# Nanobody substitutions against an Entotheonella DUF4258 domain-containing protein

Target, the DUF4258 domain-containing protein: MQWPDWWEWELEISPHVEKRMGDRDFTEIDLRTMLENADAYRTDVVEGRWLIETQHRRNRWHVIVEPDPVESLLVVITAYPVDR

Starting nanobody (VHH): QVQLVESGGGSVQAGGSLRLSCAASGSVFRINNAGWYRQAPGKQRELVAAIFGPDYTDYADFVKGRFTISRDNAKNTVYLQMNSLKPEDTAVYYCKAVVYLSSGGGDPGSYWGQGTQVTVSS

Co-folded model of the target and the binder:
């Protein structure tokens, strides 16, 4: 799979995601592993945001990211498990 | 074939309320992420509100506090509750959603609805 240039940018983890890490029992290492092992990416409902399809603990997960070309950062907006 | 169908539009006096619905039809397993957009005559279509996953919501500055986006997964429906409506909210409102199909096998697709008119009189 060929990823866009912004895939290589430095991650910025939002305060929302930091809170969800505690609530949903996953770590920053888990998040980075999910991104490294992602299966697919596509545009989402808001321009400039992308839906990243991945897995964590044998469940399907989505990670929503927004590239910030001004700061050259890949902002993680949210991450959640997908119900079956 | 997936279709998003908006409803709940209509005419209301300033200060009133409306609730818009966006229901997915066809072989839809689930609405994943959704957004509401609006377009007034002579203007560009603009984001009003979006919902990502179970609990992340985002609102345009002009509507924050008056409108609430929500989702009912059991009904494959997204809502926009609009309170304290102003004449400048007059527009056609569109929903956009990423959906998974019941038949499986395909990637999730992004779809637009046909729109519902909201008219707010002073």
């Amino acid at each position: 799979m060929q990823w866009p240039d912004w895939w290589e940018w430095e991650l910025e983890i939002s305060p929302h995601v930091e809170k969800r890490m505690g609530d949903r029992d996953f770590t920053e290492i888990d998040l980075r592993t999910m991104l490294e092992n992602a299966d697919a990416y596509r545009t989402d409902v808001v321009e400039g945001r992308w839906l990243i399809e991945t897995q964590h603990r044998r469940n399907r997960w989505h990670v929503i990211v927004e590239p910030d070309p001004v700061e050259s950062l890949l902002v993680v907006i949210t991450a959640y498990p997908v119900d079956r | 074939q997936v279709q998003l169908v908006e409803s709940g539009g209509g005419s209301v006096q300033a200060g009133g309320s409306l609730r818009l619905s966006c229901a997915a039809s066809g072989s839809v397993f689930r609405i994943n992420n959704a957004g509401w957009y609006r377009q007034a005559p002579g203007k560009q279509r603009e984001l009003v509100a979006a919902i990502f996953g179970p609990d992340y919501t985002d609102y345009a500055d002009f509507v924050k506090g008056r409108f609430t986006i929500s989702r009912d997964n059991a009904k494959n429906t997204v809502y926009l509750q609009m309170n304290s409506l102003k004449p400048e909210d007059t527009a056609v409102y569109y929903c956009k959603a990423v959906v998974y199909l019941s038949s499986g096998g395909g990637d999730p697709g992004s779809y637009w609805g046909q729109g519902t008119q909201v008219t707010v009189s002073s």

The site on the target comprises helical His16, strand residues including Arg42, Leu51, Glu53, His62, Ile64, Ile77, Thr78 and Tyr80, and loop residues including Asp44, Val45, Val46, Arg49, Asp83 and Arg84. The binder meets it with all three CDRs and framework residues Tyr37 and Leu47. Numbering is sequential along each chain.

All structures and effects here are computed, and none has been confirmed by experiment. Each design adds binder substitutions to the reference, the best design so far, which is initially the starting nanobody.

1. For binding to the target, P54L/Y56W is predicted to be very harmful. In CDR2, Pro54 rests against target Tyr80, whereas leucine finds no lasting partner. Tryptophan keeps Tyr56's contacts with target His16 and Ile77 but trades Thr78 for Arg49. Binder Phe52 also loses target Arg49 and Ile64, so the bulkier pair may unseat the loop.

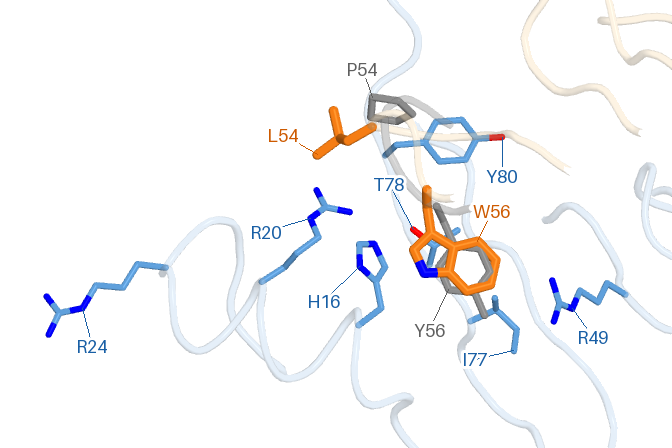
P54L/Y56W near target His16, Arg49, Ile77, Thr78 and Tyr80, with old side chains gray, new ones orange and target residues blue. The close-ups each come from a single predicted structure, whose polar contacts are dashed; the text follows the consensus of the predictions, so the two can differ.

2. D58E/Y100F merits a look, because it improves predicted binding. The longer Glu58 in CDR2 keeps the salt bridge to target Arg49. In CDR3, Phe100 still lies against target His62, without tyrosine's hydrogen bond. The contacts reveal no obvious source for the gain, and neither substitution is isolated. This becomes the reference.

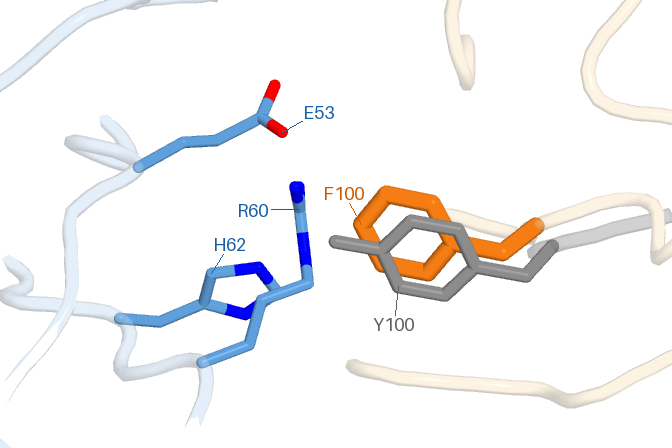
Y100F near target Glu53, Arg60 and His62.

3. After F52K, the binder is expected to match the reference in affinity. Phe52 in CDR2 covers target Asp44, Val46, Arg49 and Ile64. Lysine pairs with Asp44 and lays its chain along Ile64, Thr78 and Tyr80, while binder Asn32 loses its hydrogen bonds. The salt bridge may simply offset the losses. Phe52 stays.

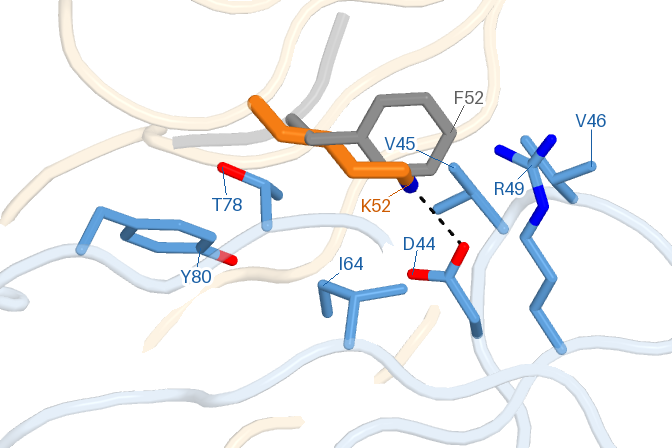
F52K among target Asp44, Val46, Arg49, Ile64, Thr78 and Tyr80.

4. Computed for N33D: tighter binding to the target. Asn33 in CDR1 hydrogen-bonds to target Asp44 and Tyr80 and sits against Asp44 and Val45. Aspartate keeps the Tyr80 bond and adds packing on that ring, but puts a like charge beside Asp44. A carboxylate may accept the tyrosine's hydrogen bond better, though the contacts do not explain why the repulsion is tolerated. Asp33 joins the reference.

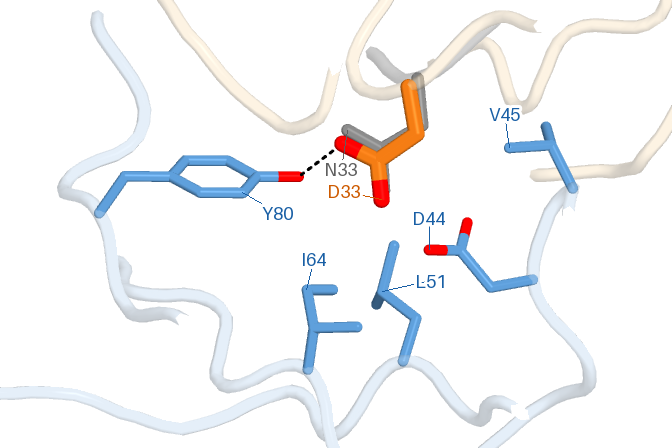
N33D near target Asp44, Val45 and Tyr80.

5. The prediction for S110D is that binding is flat. Ser110 in CDR3 has no persistent target contact, and aspartate only grazes target Thr43. The position seems too peripheral for the charge to matter, and serine is kept.

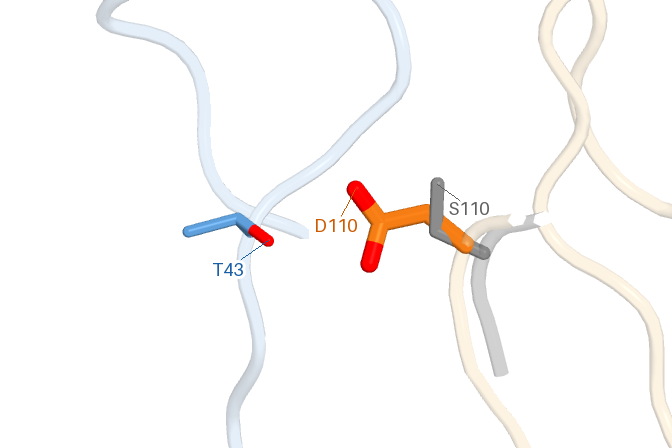
S110D beside target Thr43.

6. Note: E58D/P108L is expected to leave the complex about as stable as before. Asp58 preserves the bridge to target Arg49. Pro108 in CDR3 touches target Arg42; leucine adds a backbone hydrogen bond there and reaches Leu51 and Glu53. The shorter acid could be masking a benefit, or the extra contacts may be worth little. Neither substitution is kept.

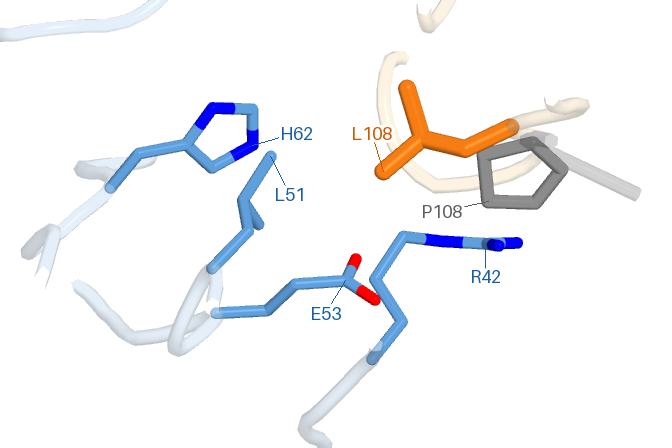
P108L near target Arg42, Leu51 and Glu53.

7. In terms of modelled binding, G53D/P54L is strongly detrimental. Gly53 in CDR2 only brushes target Tyr80. Aspartate now leans on that ring as Leu54 lets go of it, and binder Phe52 and Val98 both lose target Asp44. Glycine and proline have unusual backbone preferences, so replacing both may distort the turn. The reference stands.

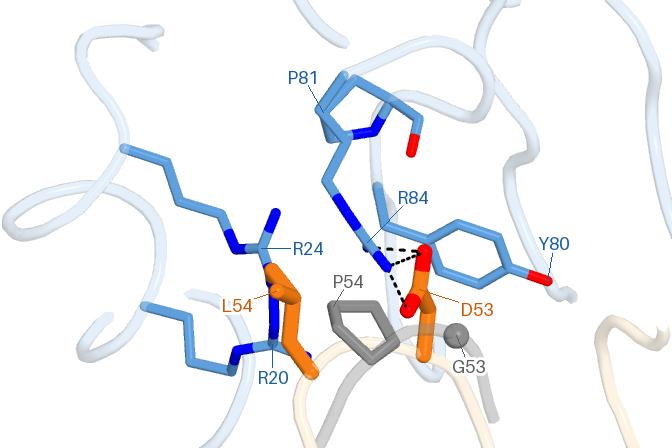
G53D/P54L near target Arg20, Arg24 and Tyr80.

8. N32P/G35V is worth a look, because it hardly moves predicted binding. In CDR1, Pro32 gives up asparagine's hydrogen bond to target His62 but packs on His62 and Tyr80. Val35 makes firm contact with target Val45, which glycine only skims. Nonpolar contact may compensate for the lost bond. The pair is not carried forward.

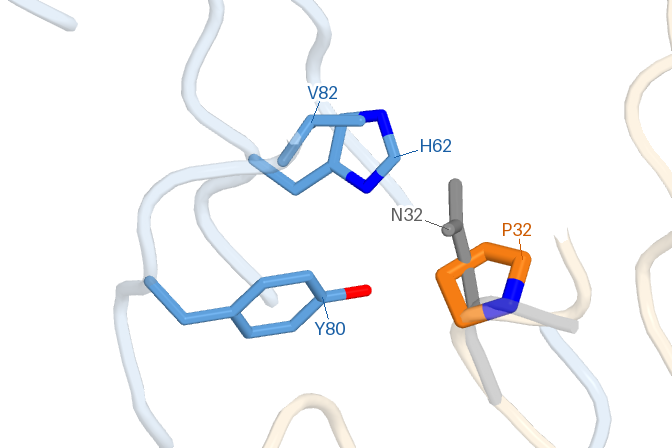
N32P near target His62, Tyr80 and Val82.

9. With D33M, the binder should show a large loss in predicted affinity. Methionine lies against target Val45 and Leu51, abandoning Asp44 and the hydrogen bond to Tyr80. Removing the like charge does not make up for this, which suggests that the position needs a short, polar partner for Tyr80. Asp33 stays.

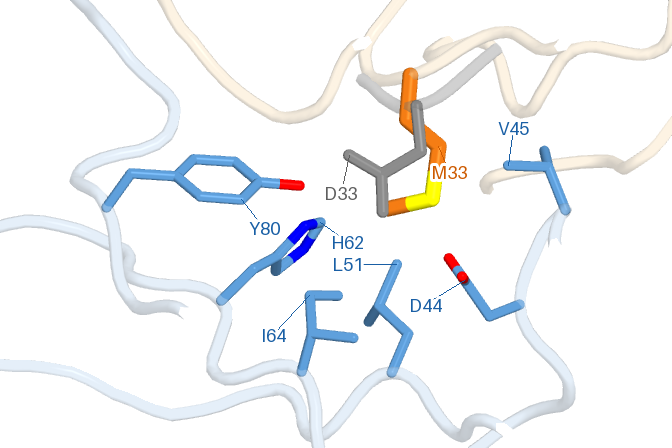
D33M among target Asp44, Val45, Leu51 and Tyr80.

10. Computed for Y56T/P108I: much weaker binding. Thr56 hydrogen-bonds to target His16, Arg20 and Thr78, but keeps only Thr78 of the three residues tyrosine packs against. Ile108 retains target Arg42 and adds Glu53, and binder Asp55 gains a salt bridge to target Arg24. The new polar contacts may be a poor exchange for the ring, although the pair cannot be separated. Both are dropped.

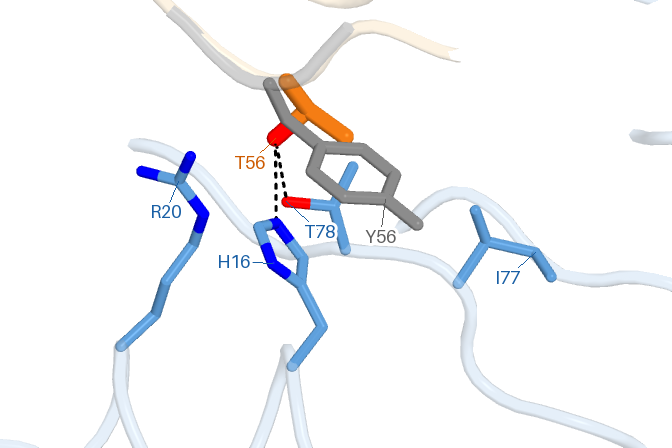
Y56T near target His16, Arg20, Ile77 and Thr78.

11. Here is the prediction for P54I: binding is level. Isoleucine loses proline's contact with target Tyr80, and binder Phe52 and Tyr56 slip off target Asp44 and Ile77, respectively. Losing the Tyr80 contact is therefore unlikely to explain designs 1 and 7, where leucine itself or the accompanying substitution may be responsible. Pro54 is retained.

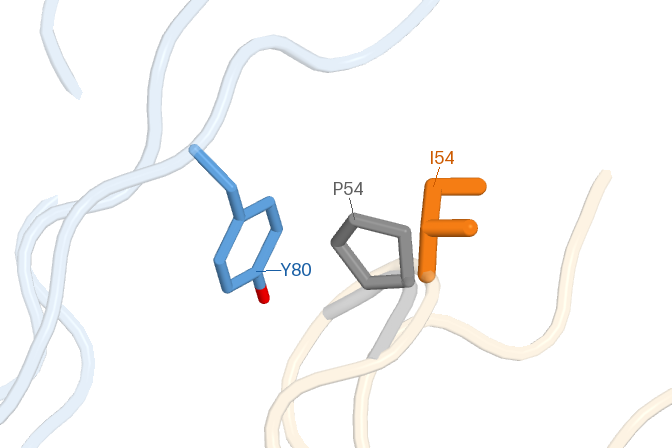
P54I beside target Tyr80.

12. Note: Y56P is expected to weaken the complex sharply. Proline still touches target His16 and Thr78 but misses Ile77, and the bridge from binder Asp55 to target Arg24 reappears without rescuing it. This single substitution shows that position 56 matters. Tyrosine's broad ring probably fits this surface best, though proline may also strain the backbone. Tyr56 stays.

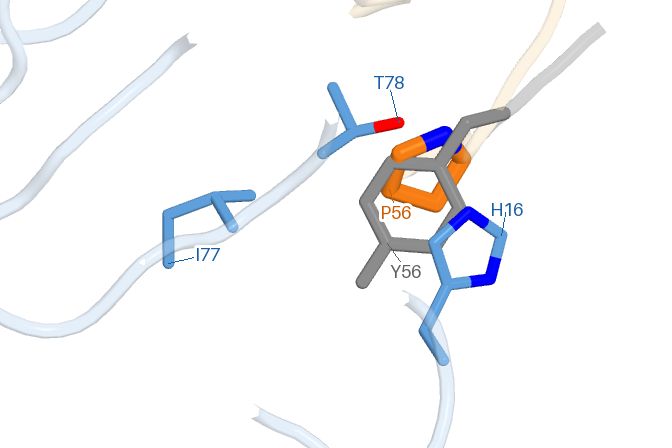
Y56P near target His16, Ile77 and Thr78.

13. For binding, E58W is predicted to be harmful. The salt bridge to target Arg49 disappears, and tryptophan settles on nothing in its place. Binder Asn32 also loses its hydrogen bond to target His62. An acid seems the natural partner for this arginine, and Glu58 is kept.

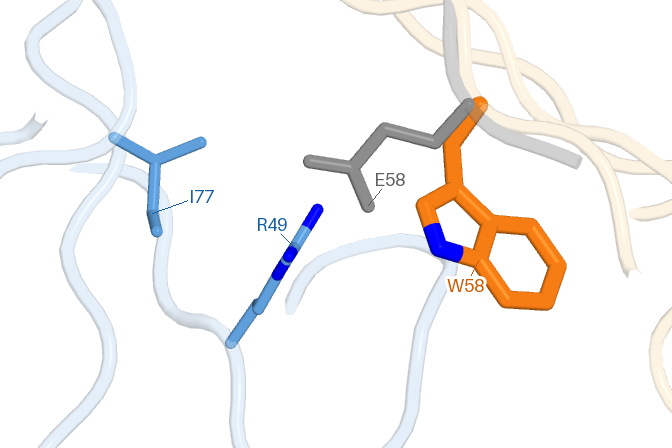
E58W near target Arg49 and Ile77.

14. D33N/E58D deserves a look, because it greatly impairs predicted binding. Both positions return to their starting residues. Asn33 regains its hydrogen bond to target Asp44 but stops packing on Tyr80, while Asp58 still pairs with target Arg49. The direction agrees with design 4, and the shorter acid may add to the cost, but the contacts do not explain so large a loss. The reference is unchanged.

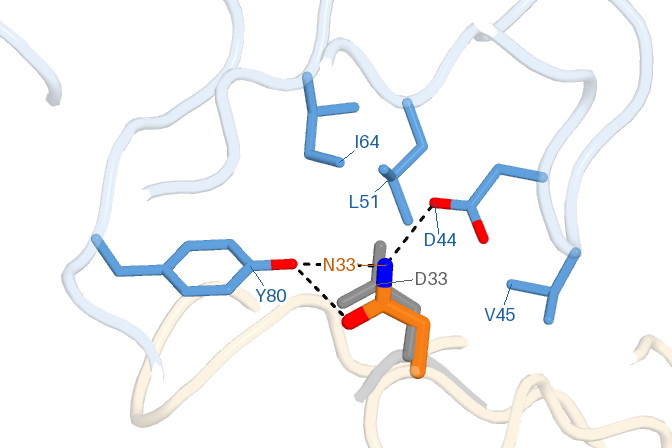
D33N near target Asp44, Val45 and Tyr80.

15. After F29Y/F52N, the binder is predicted to lose affinity relative to the reference. Phe29 in CDR1 lies against target Asp83 and Arg84, whereas tyrosine only grazes Asp83. Asn52 hydrogen-bonds to target Asp44 and touches Ile64 and Thr78, leaving Val46 and Arg49. Reduced packing at either position could be the cause, and both phenylalanines stay.

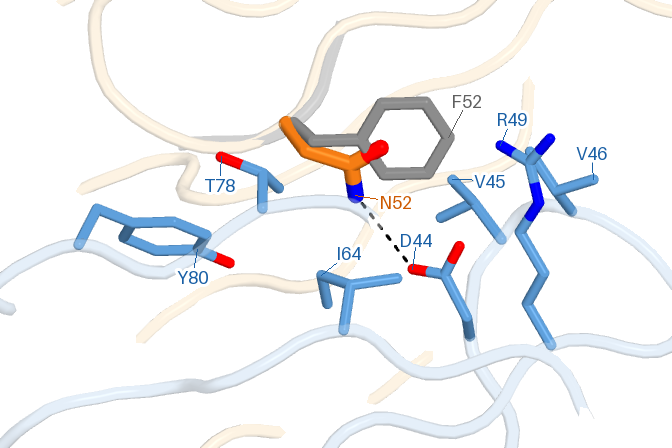
F52N among target Asp44, Val46, Arg49, Ile64 and Thr78.

16. Computed for P54A/F100Y: essentially unaltered binding. Ala54 loses contact with target Tyr80, while Tyr100 restores the hydrogen bond to target His62. Unless the effects cancel, neither interaction counts for much, in keeping with design 11 for position 54. Neither substitution is adopted.

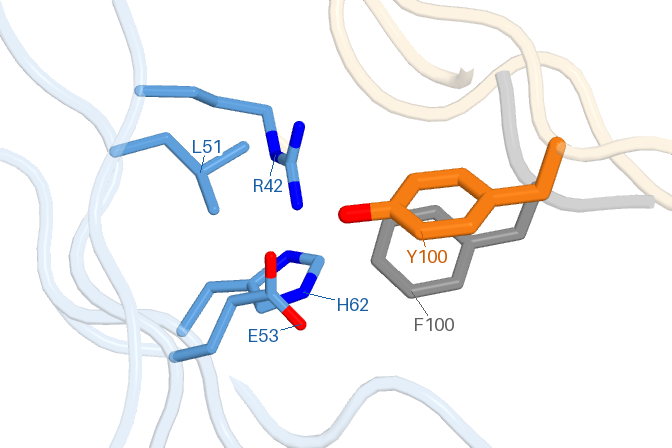
F100Y near target Glu53 and His62.

17. The prediction for V98I/F100G is that binding is up. In CDR3, Val98 touches target Asp44, and the larger isoleucine also reaches Val45 and Leu51. Gly100 gives up contact with target His62, and binder Asp107 comes near the like-charged target Glu53. Better hydrophobic filling or a freer loop could explain the gain, but neither substitution is tested alone. This becomes the reference.

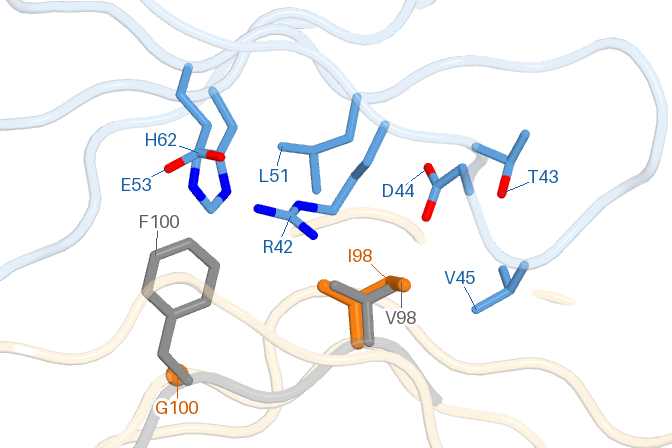
V98I/F100G near target Asp44, Val45, Leu51 and His62.

Design 17 is the best overall. It carries N33D/D58E/V98I/Y100G relative to the start, has a confidently modelled interface, and is predicted to bind far better than the starting nanobody.

Final sequence: QVQLVESGGGSVQAGGSLRLSCAASGSVFRINDAGWYRQAPGKQRELVAAIFGPDYTEYADFVKGRFTISRDNAKNTVYLQMNSLKPEDTAVYYCKAIVGLSSGGGDPGSYWGQGTQVTVSS

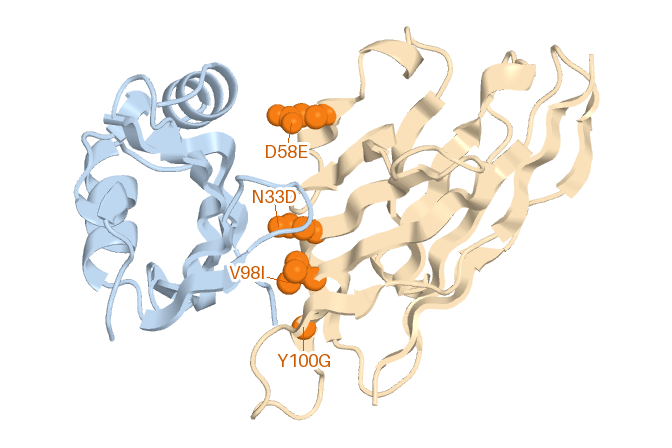
The whole final complex, with the target pale blue, the binder pale orange and side chains that differ from the start as orange spheres.

For this target, the predictions most clearly favor three binder residues: a short, polar Asp33 that hydrogen-bonds to target Tyr80, an aromatic Tyr56 across target His16, Ile77 and Thr78, and an acid at 58, glutamate in the best design, facing target Arg49. Around them, Phe52 covers the target's Asp44 to Arg49 loop, although lysine does about as well. Phe29 rests on the target's Val82 to Arg84 stretch, and framework Tyr37 and Leu47 hold target Val45 and Val46. Ile98 against target Val45 and Leu51 is favored together with Gly100, so no ring is required at 100.

The predictions tolerate some variation at binder positions 32, 35, 54, 108 and 110, without a gain. They disfavor methionine or a return to asparagine at 33, proline at 56 and tryptophan at 58. Tryptophan or threonine at 56, leucine at 54, aspartate at 53, asparagine at 52 and tyrosine at 29 also warrant caution, though each loses only in combination.